Designing an antibody against a cytochrome b5 heme-binding domain

The target is a cytochrome b5 heme-binding domain-containing protein from Actinomycetes.

Target sequence: MGYTMDQVKANNTSASCWTVIDNNVYNLTNWISSHPGGAGAIRSLCGVDGTSSFKAQHANQSNPASRLSSYLLGPLSR

Starting antibody Fv, each chain numbered sequentially: VH: EVQLQQSGPELVKPGASVKISCKASGYTFTRSFMNWVKQSPEKSLEWIGEMHAYVGLTTYNQNFKAKATLTVDQSSSTAYMQLKSLTSEDSAVYYCARKLVPISPNEEQIMDVWGTGTTVTVSS VL: DIQMTQSPASLSASVGATVTITCRTSENIYNRLAWYQQRQGKSPQLLVYAASKLEDGVPSRFSGSGSGTQYSLKINSLQSEDVARYYCQHTLFPPFTFGGGTQLEIK

Co-folded model of the target and the binder:
């Protein structure tokens, strides 16, 4: 049960945005949709391993971290 | 055929707890969230929460965080919801409903199959 | 939380009529809206998702439309089997709240 990086790369737009954070794949499309004016940094994560960028942008912010759980798709497969 | 079979009706006293089961068949249980919904006697629907059946992460409606606990047993493809400290306001029909996680682009995440429902009646 | 205001609360129409149920949302939900049908004594069943996409097996006389904060479910050529309670739900982010429901009857 896992997702591949090729699947993540295929979802690299604001209309279908997947990313990897700590070896888990997330669908961030609804996050971007619900914050269209403020989601620029999140859009940079689409289709890539966004672990370091996400952590740098959201260090010490609990709201974005708690929101991630609802966007979880599953683990990244190696 | 996809099915979500729930446990039978419960008649319980105030202050007690109840654990409702939802057994999934006909699909890959671990490729989904299991959702829970309350239907009041007045027919209003409230989303209770959801749990990722593989990873185990849970998201609760804030109104139910002190009331409900969600769990899964992957080996039996069964989801559970425990309701504690029951009052008459908890008397309702409770549904489980699956939400598949996508494996390809453009698949939507929606509650597409609902369980059979479990009636909980809280009386003195 | 996103509030979902569904109207009317009940309606009665003749077989063959066209009826429309509306769902207003307290903020833009970007077409993340589902419609459900619940017949008496049964579980809800998905009719429409993504505001306008018809679930497989649902008769084509059902259709969904809308955008932003205003959405509608339309039933053309109403049949006696369509007697049910109908709900909208947003699917944008938790909590995934429901409308209050609409009871449809045949007169």
């Amino acid at each position: 049960m896992g997702y591949t990086m090729d699947q993540v790369k295929a979802n690299n737009t604001s209309a279908s945005c997947w990313t990897v954070i700590d070896n888990n794949v997330y669908n961030l499309t609804n996050w971007i949709s619900s914050h269209p004016g403020g989601a620029g940094a999140i859009r940079s994560l689409c289709g890539v391993d966004g672990t370091s960028s996400f952590k740098a942008q959201h260090a010490n912010q609990s709201n974005p971290a708690s929101r991630l759980s609802s966007y979880l798709l599953g683990p990244l497969s190696r | 055929e996809v099915q979500l079979q729930q446990s039978g009706p419960e008649l319980v006293k105030p202050g007690a707890s109840v654990k409702i089961s939802c057994k999934a068949s006909g699909y890959t249980f671990t490729r989904s969230f299991m959702n829970w919904v309350k239907q009041s006697p007045e027919k209003s629907l409230e989303w209770i929460g959801e749990m990722h059946a593989y990873v185990g992460l849970t998201t609760y409606n804030q109104n139910f965080k002190a009331k409900a606990t969600l769990t899964v047993d992957q080996s039996s493809s069964t989801a559970y919801m425990q309701l504690k400290s029951l009052t008459s306001e908890d008397s309702a029909v409770y549904y489980c409903a699956r939400k598949l996680v996508p494996i390809s682009p453009n698949e939507e995440q929606i509650m597409d199959v609902w369980g059979t429902g479990t009636t909980v009646t809280v009386s003195s | 939380d996103i509030q979902m205001t569904q109207s009317p609360a009940s309606l009665s129409a003749s077989v063959g009529a066209t009826v429309t149920i509306t769902c207003r949302t307290s903020e833009n939900i970007y077409n993340r809206l589902a419609w459900y049908q619940q017949r008496q004594g049964k579980s809800p069943q998905l009719l429409v998702y993504a505001a306008s996409k018809l679930e497989d097996g649902v008769p084509s006389r059902f259709s969904g439309s809308g955008s932003g904060t205003q959405y509608s479910l339309k039933i053309n050529s109403l049949q006696s089997e369509d007697v049910a309670r109908y709900y909208c739900q947003h699917t944008l982010f938790p909590p995934f709240t429901f409308g209050g429901g609409t009871q449809l009857e045949i007169k």

Every structure and ranking here is a computed prediction, not a laboratory measurement.

Step 1. What happens with heavy T30I, Y54N and T59D plus light R32N?

Result: The design ranks far worse than the start. Originally, heavy Y54 rests on target P75, heavy T59 hydrogen-bonds to target S69, and light R32 bonds to target N30 and S33. The variant has no reliable pose, and no single mutation can be blamed.

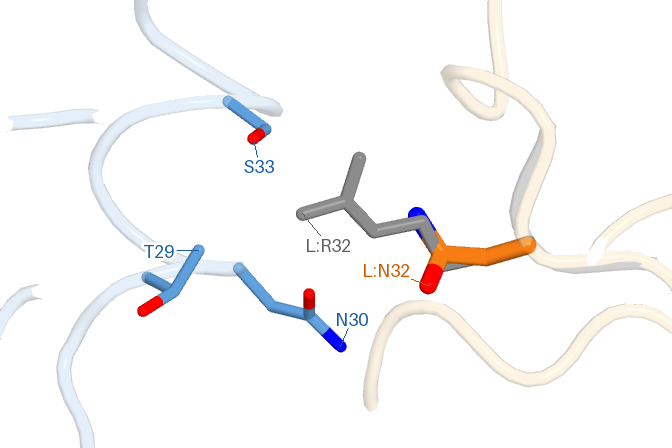
Light R32N is overlaid on the earlier pose, with the old side chain gray, the new one orange and target T29, N30 and S33 blue. Dashes in these pictures mark polar contacts in a single prediction; a bond that most other predictions lack is treated as absent in the text.

Step 2. How does light Y30L fare?

Result: It ranks worse. The CDR-L1 tyrosine lies against target S33, S34 and P36 and hydrogen-bonds to the S33 backbone. Leucine has neither ring nor hydroxyl, though its uncertain pose leaves open which matters.

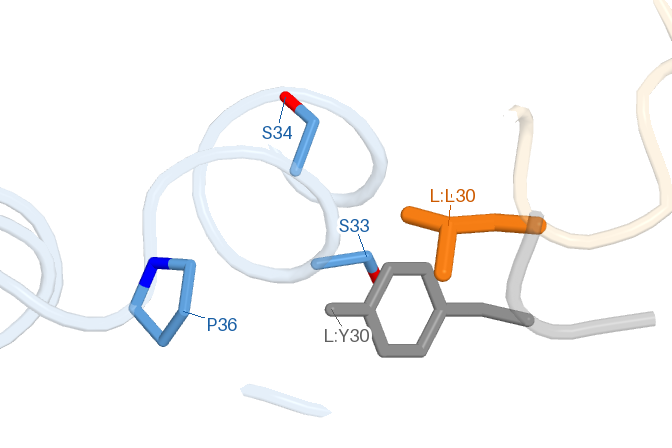
Light Y30L is shown with target S33, S34 and P36.

Step 3. What does heavy P102W do?

Result: The ranking is worse. This CDR-H3 proline sits against target W18 and L73, its backbone bonded to target Y3. Tryptophan may be too bulky here, but there is no dependable pose to check.

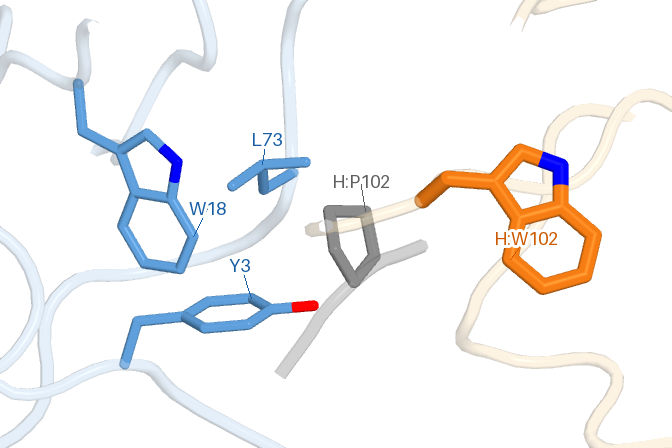
Heavy P102W is shown with target Y3, W18 and L73.

Step 4. What about heavy P102L with light R32L?

Result: The pair ranks far worse. Leucine can neither constrain the loop like proline nor form arginine's side-chain hydrogen bonds. Either loss could matter, and the model cannot place the variant with confidence.

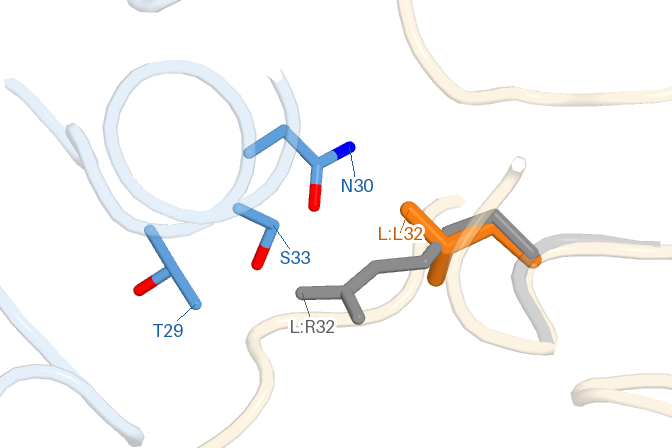
Light R32L is overlaid on the earlier pose near target T29, N30 and S33.

Step 5. How does heavy F33K compare?

Result: It ranks better and becomes the best design so far. In CDR-H1, phenylalanine's packing on target L72 gives way to hydrogen bonds with the backbone of target S70 and L72. Lysine's amine suits exposed carbonyl oxygens, which may explain the gain. Light F93 also picks up contact with target R67.

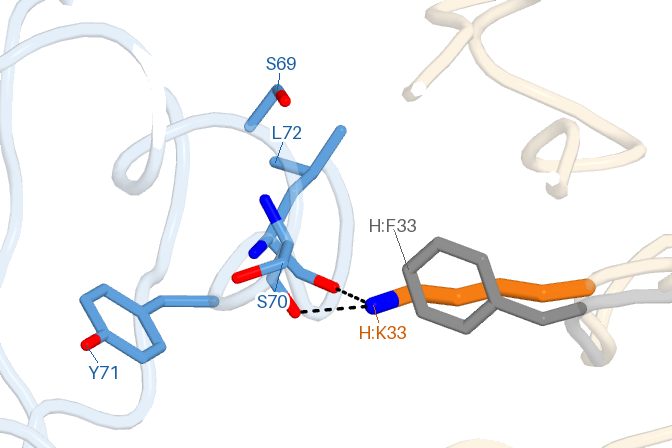
Heavy F33K is shown with target S69, S70, Y71 and L72.

Step 6. With heavy K33 in place, what follows from heavy H52Y, T59L and V101T plus light R32L?

Result: This set ranks worse. Heavy Y52 keeps the bond to the target L73 backbone but leaves target L72, while heavy T101 settles against L73. The two leucines keep contact but lose the hydrogen bonds to target S69, N30 and S33, perhaps outweighing new contacts made by heavy Y54.

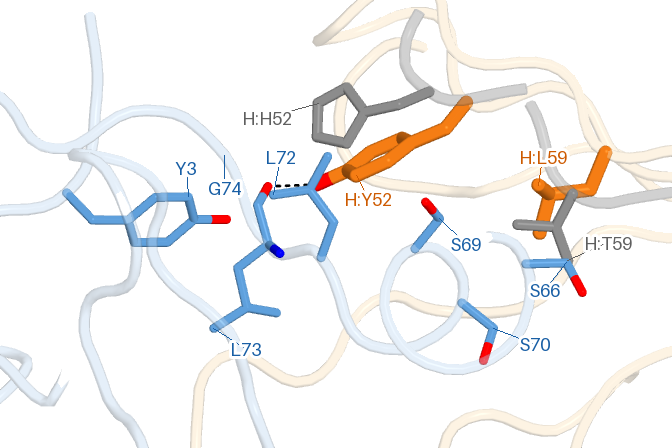
Heavy H52Y and T59L are shown with target residues including S69, S70, L72 and L73.

Step 7. What comes of heavy T59S and I103P with light L92P and F93L?

Result: They rank worse than the step 5 design. Heavy S59 bonds to target S70 instead of S69, and heavy P103 makes no lasting contact. In CDR-L3, light P92 and L93 turn to target Y71 and H35. The backbone bonds from light 91 and 92 to target N30 disappear, a plausible cost.

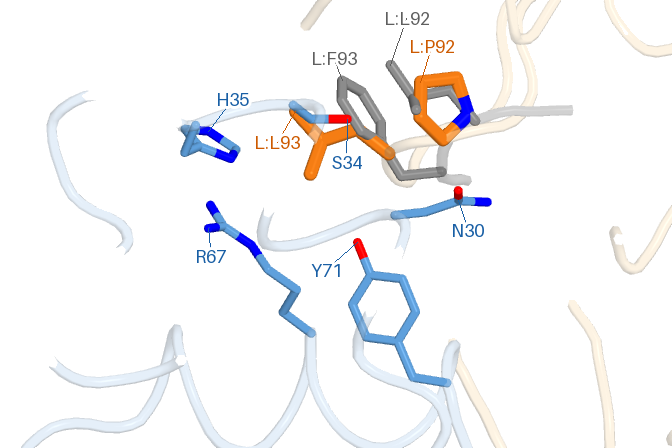
Light L92P and F93L are shown with target N30, S34, H35, R67 and Y71.

Step 8. What is the effect of heavy T59N?

Result: It ranks worse. Both threonine and asparagine hydrogen-bond to target S69 from this CDR-H2 position, so the contacts do not explain the drop.

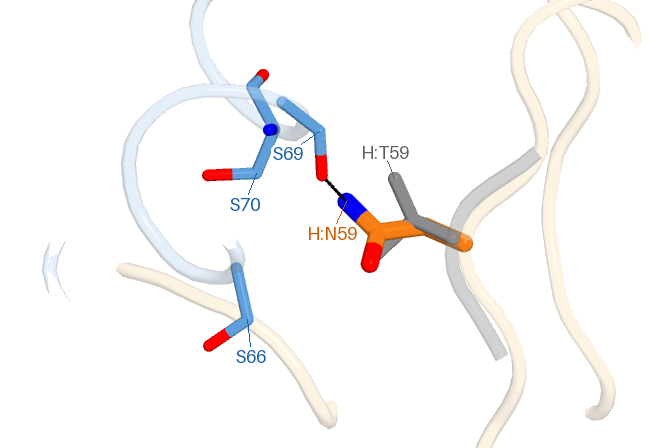
Heavy T59N is shown with target S66, S69 and S70.

Step 9. What does light R32L do by itself?

Result: Alone, it ranks worse. Leucine still touches target N30 but loses arginine's hydrogen bonds to target N30 and S33. The backbone bonds from light T91 and L92 to N30 go too, suggesting that arginine helps hold a wider polar network together.

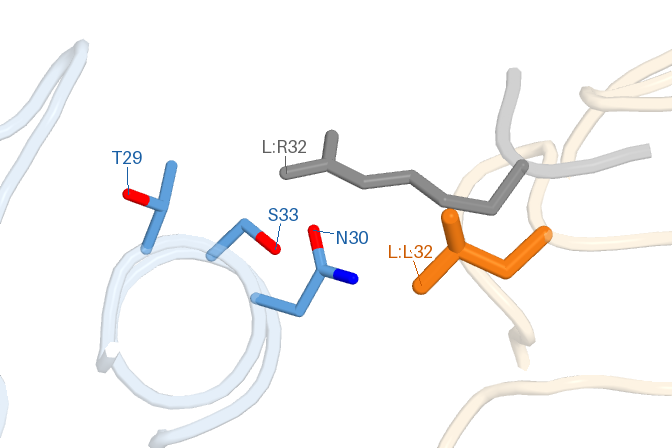
Light R32L is shown with target T29, N30 and S33.

Step 10. How do heavy Y54N and T58A fare with light R32K and L92E?

Result: The combination ranks far worse, and the pose shifts. Light K32 keeps the positive charge but only grazes the target, while light E92 bonds to target S34 instead of N30. Heavy N54 bonds to the target M1 backbone but leaves P75, and heavy A58 loses a faint contact. Charge alone seems unable to preserve arginine's bonds, although the other mutations cloud that reading.

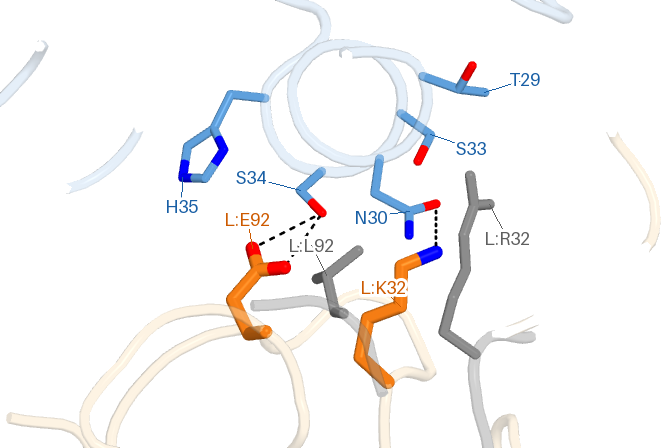
Light R32K and L92E are shown with target residues including N30, S33 and S34.

Step 11. What about heavy P102I with light L92F?

Result: The ranking is far worse. Heavy I102 gives up proline's bond to target Y3 and its packing on W18, and merely brushes L73 and N27. Light F92 stays against target S34, but both CDR-L3 backbone bonds to target N30 vanish. Weakening two patches at once may explain the size of the drop.

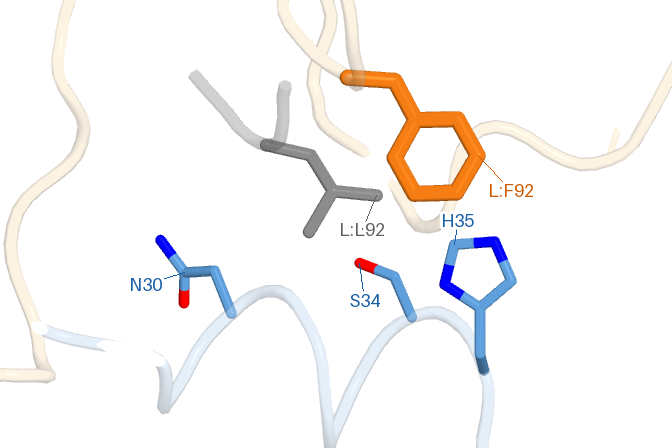
Light L92F is shown with target N30, S34 and H35.

Step 12. How does light Y30F compare?

Result: It ranks about the same, so tyrosine stays. Both rings lie against target S33 and S34. Considered alongside leucine in step 2, this suggests that the ring matters more than the hydroxyl.

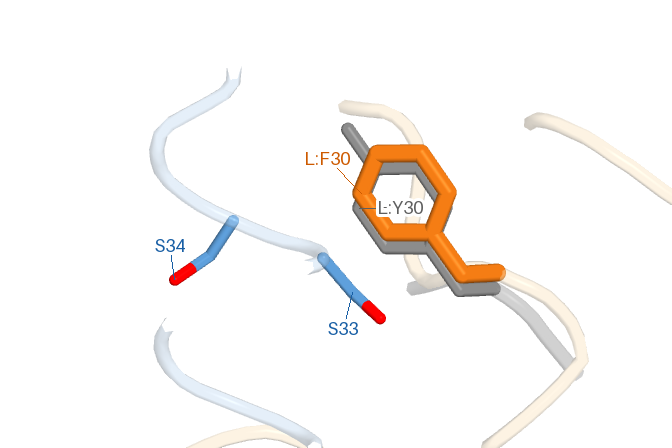
Light Y30F is shown with target S33 and S34.

Step 13. What happens with heavy Y54K and I103N plus light Y30H and F93S?

Result: Together they rank worse. Heavy K54 loses most of tyrosine's contact with target M1 and P75, and heavy N103 remains peripheral. Light H30 bonds to the target S33 backbone but leaves S34, while light S93 gives up packing on target S34 and R67. The loss of broad aromatic surfaces is a possible cause.

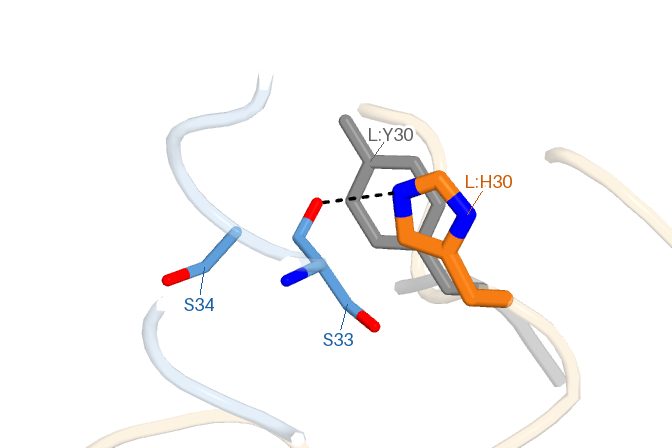
Light Y30H is shown with target S33 and S34.

Step 14. What follows from heavy Y54V with light R32T?

Result: This pair ranks worse. Heavy V54 keeps target P75 but loses M1. Light T32, probably too short to reach, makes no stable contact, and the CDR-L3 bonds to target N30 vanish as in step 9.

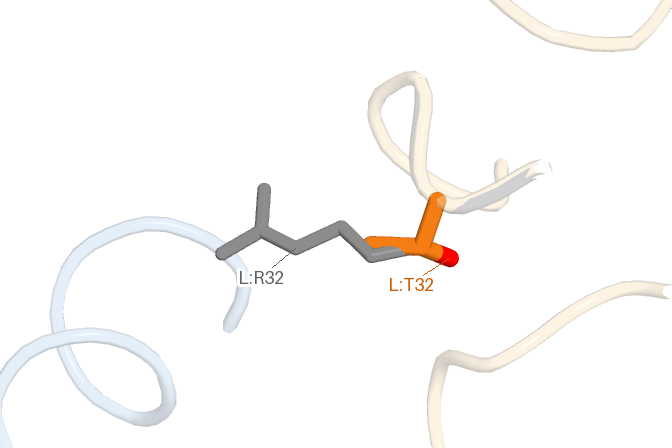
Light R32T is shown with the old binder overlaid on the new pose and no target residue near enough to draw.

Step 15. What do heavy I103T and S104R do?

Result: They rank better, and both join heavy K33 in the best design so far. Before and after, these CDR-H3 positions only skim the area around target W18. Heavy T103 adds a faint touch on target Y3 and heavy R104 one on target N11, too little to explain the gain or credit either mutation.

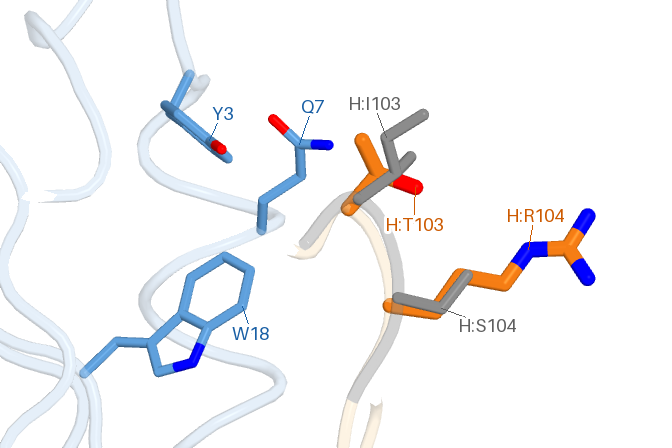
Heavy I103T and S104R are shown with target Y3, Q7 and W18.

Step 16. How do heavy T30F, E50N, Y54W and T59L fare?

Result: They rank far worse than the step 15 design. Heavy W54 adds target G2 to its contacts with M1 and P75, while heavy F30 stays marginal. Heavy N50 loses a slight contact with target S70, and heavy L59 trades the bond to target S69 for packing on S70. These polar losses may contribute, but none is isolated.

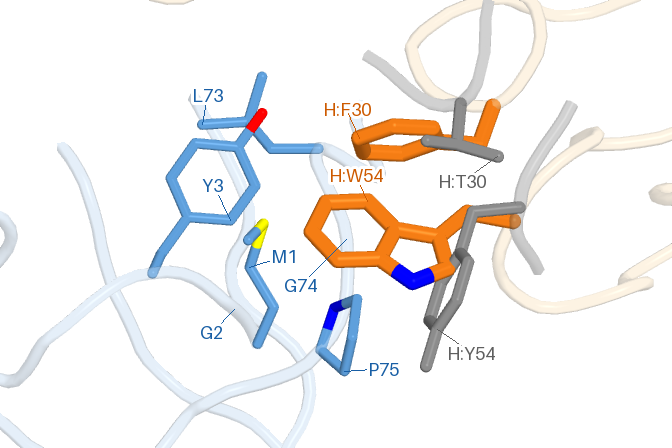
Heavy Y54W and T30F are shown with target residues including M1, G2 and P75.

Step 17. What comes of heavy K33F, Y54W, L57I and P102S?

Result: The design ranks better, and all four are carried forward in a shifted pose. The restored heavy F33 trades lysine's bonds for packing on target S69, S70 and L72. Heavy W54 covers target M1, G2 and P75, and heavy I57 keeps target L72 but leaves S69. Heavy S102 drops proline's contacts and bonds through its backbone to target N27, while heavy T59 loses its bond to target S69.

Broader packing may drive the gain, and small serine may fit where larger replacements do not. No mutation earns the credit alone, and W54 also appears in the much poorer step 16.

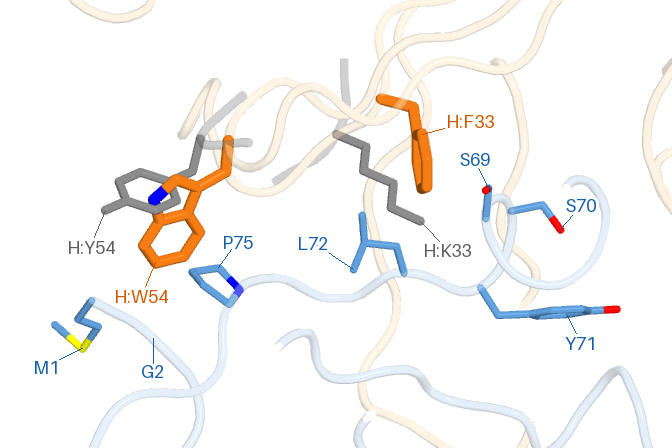
Heavy K33F and Y54W are shown with target residues including M1, G2, S69, S70, L72 and P75.

Step 18. What about heavy I57F with T103G?

Result: It ranks worse than the step 17 design. Heavy F57 touches target L72 just as isoleucine does. Heavy T103 now nestles against target Y3, W18 and L73, and glycine, lacking a side chain, surrenders most of that contact. This may account for the drop despite new hydrogen bonds elsewhere.

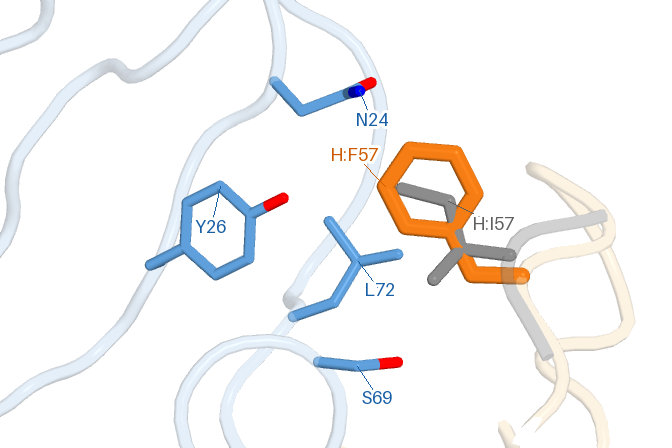
Heavy I57F is shown with target N24, Y26, S69 and L72.

The best design overall comes from step 17 and ranks far better than the start, with a confidently predicted interface. It carries heavy Y54W, L57I, P102S, I103T and S104R, with the light chain unchanged.

Final sequence: VH: EVQLQQSGPELVKPGASVKISCKASGYTFTRSFMNWVKQSPEKSLEWIGEMHAWVGITTYNQNFKAKATLTVDQSSSTAYMQLKSLTSEDSAVYYCARKLVSTRPNEEQIMDVWGTGTTVTVSS VL: DIQMTQSPASLSASVGATVTITCRTSENIYNRLAWYQQRQGKSPQLLVYAASKLEDGVPSRFSGSGSGTQYSLKINSLQSEDVARYYCQHTLFPPFTFGGGTQLEIK

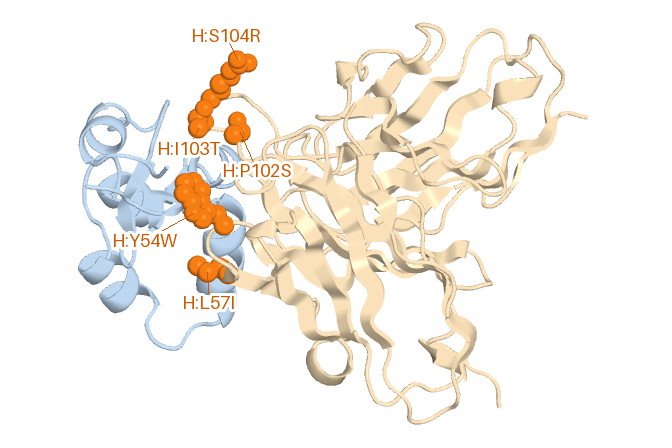
The final complex is shown with the target pale blue, the binder pale orange and side chains that differ from the start as orange spheres.

For this target, the predictions favor mostly nonpolar cover over L72 and L73, supplied by heavy F33, V55, I57 and V101, with heavy H52 bonding to the L73 backbone. Lysine at heavy 33 is an alternative in the earlier pose. An aromatic side chain at heavy 54 suits target M1 and P75. In CDR-H3, the best combination has a small serine at 102 and a threonine at 103 against target Y3, W18 and L73.

At target N30, S33 and S34, the predictions favor the long, hydrogen-bonding light R32 beside tyrosine or phenylalanine at light 30. Light F93 and P94 cover target R67 and S70. Avoid replacing light R32, putting leucine at light 30 or placing large hydrophobic side chains at heavy 102. Every design that changes heavy T59 or light L92 also ranks worse, though only T59N is tested alone.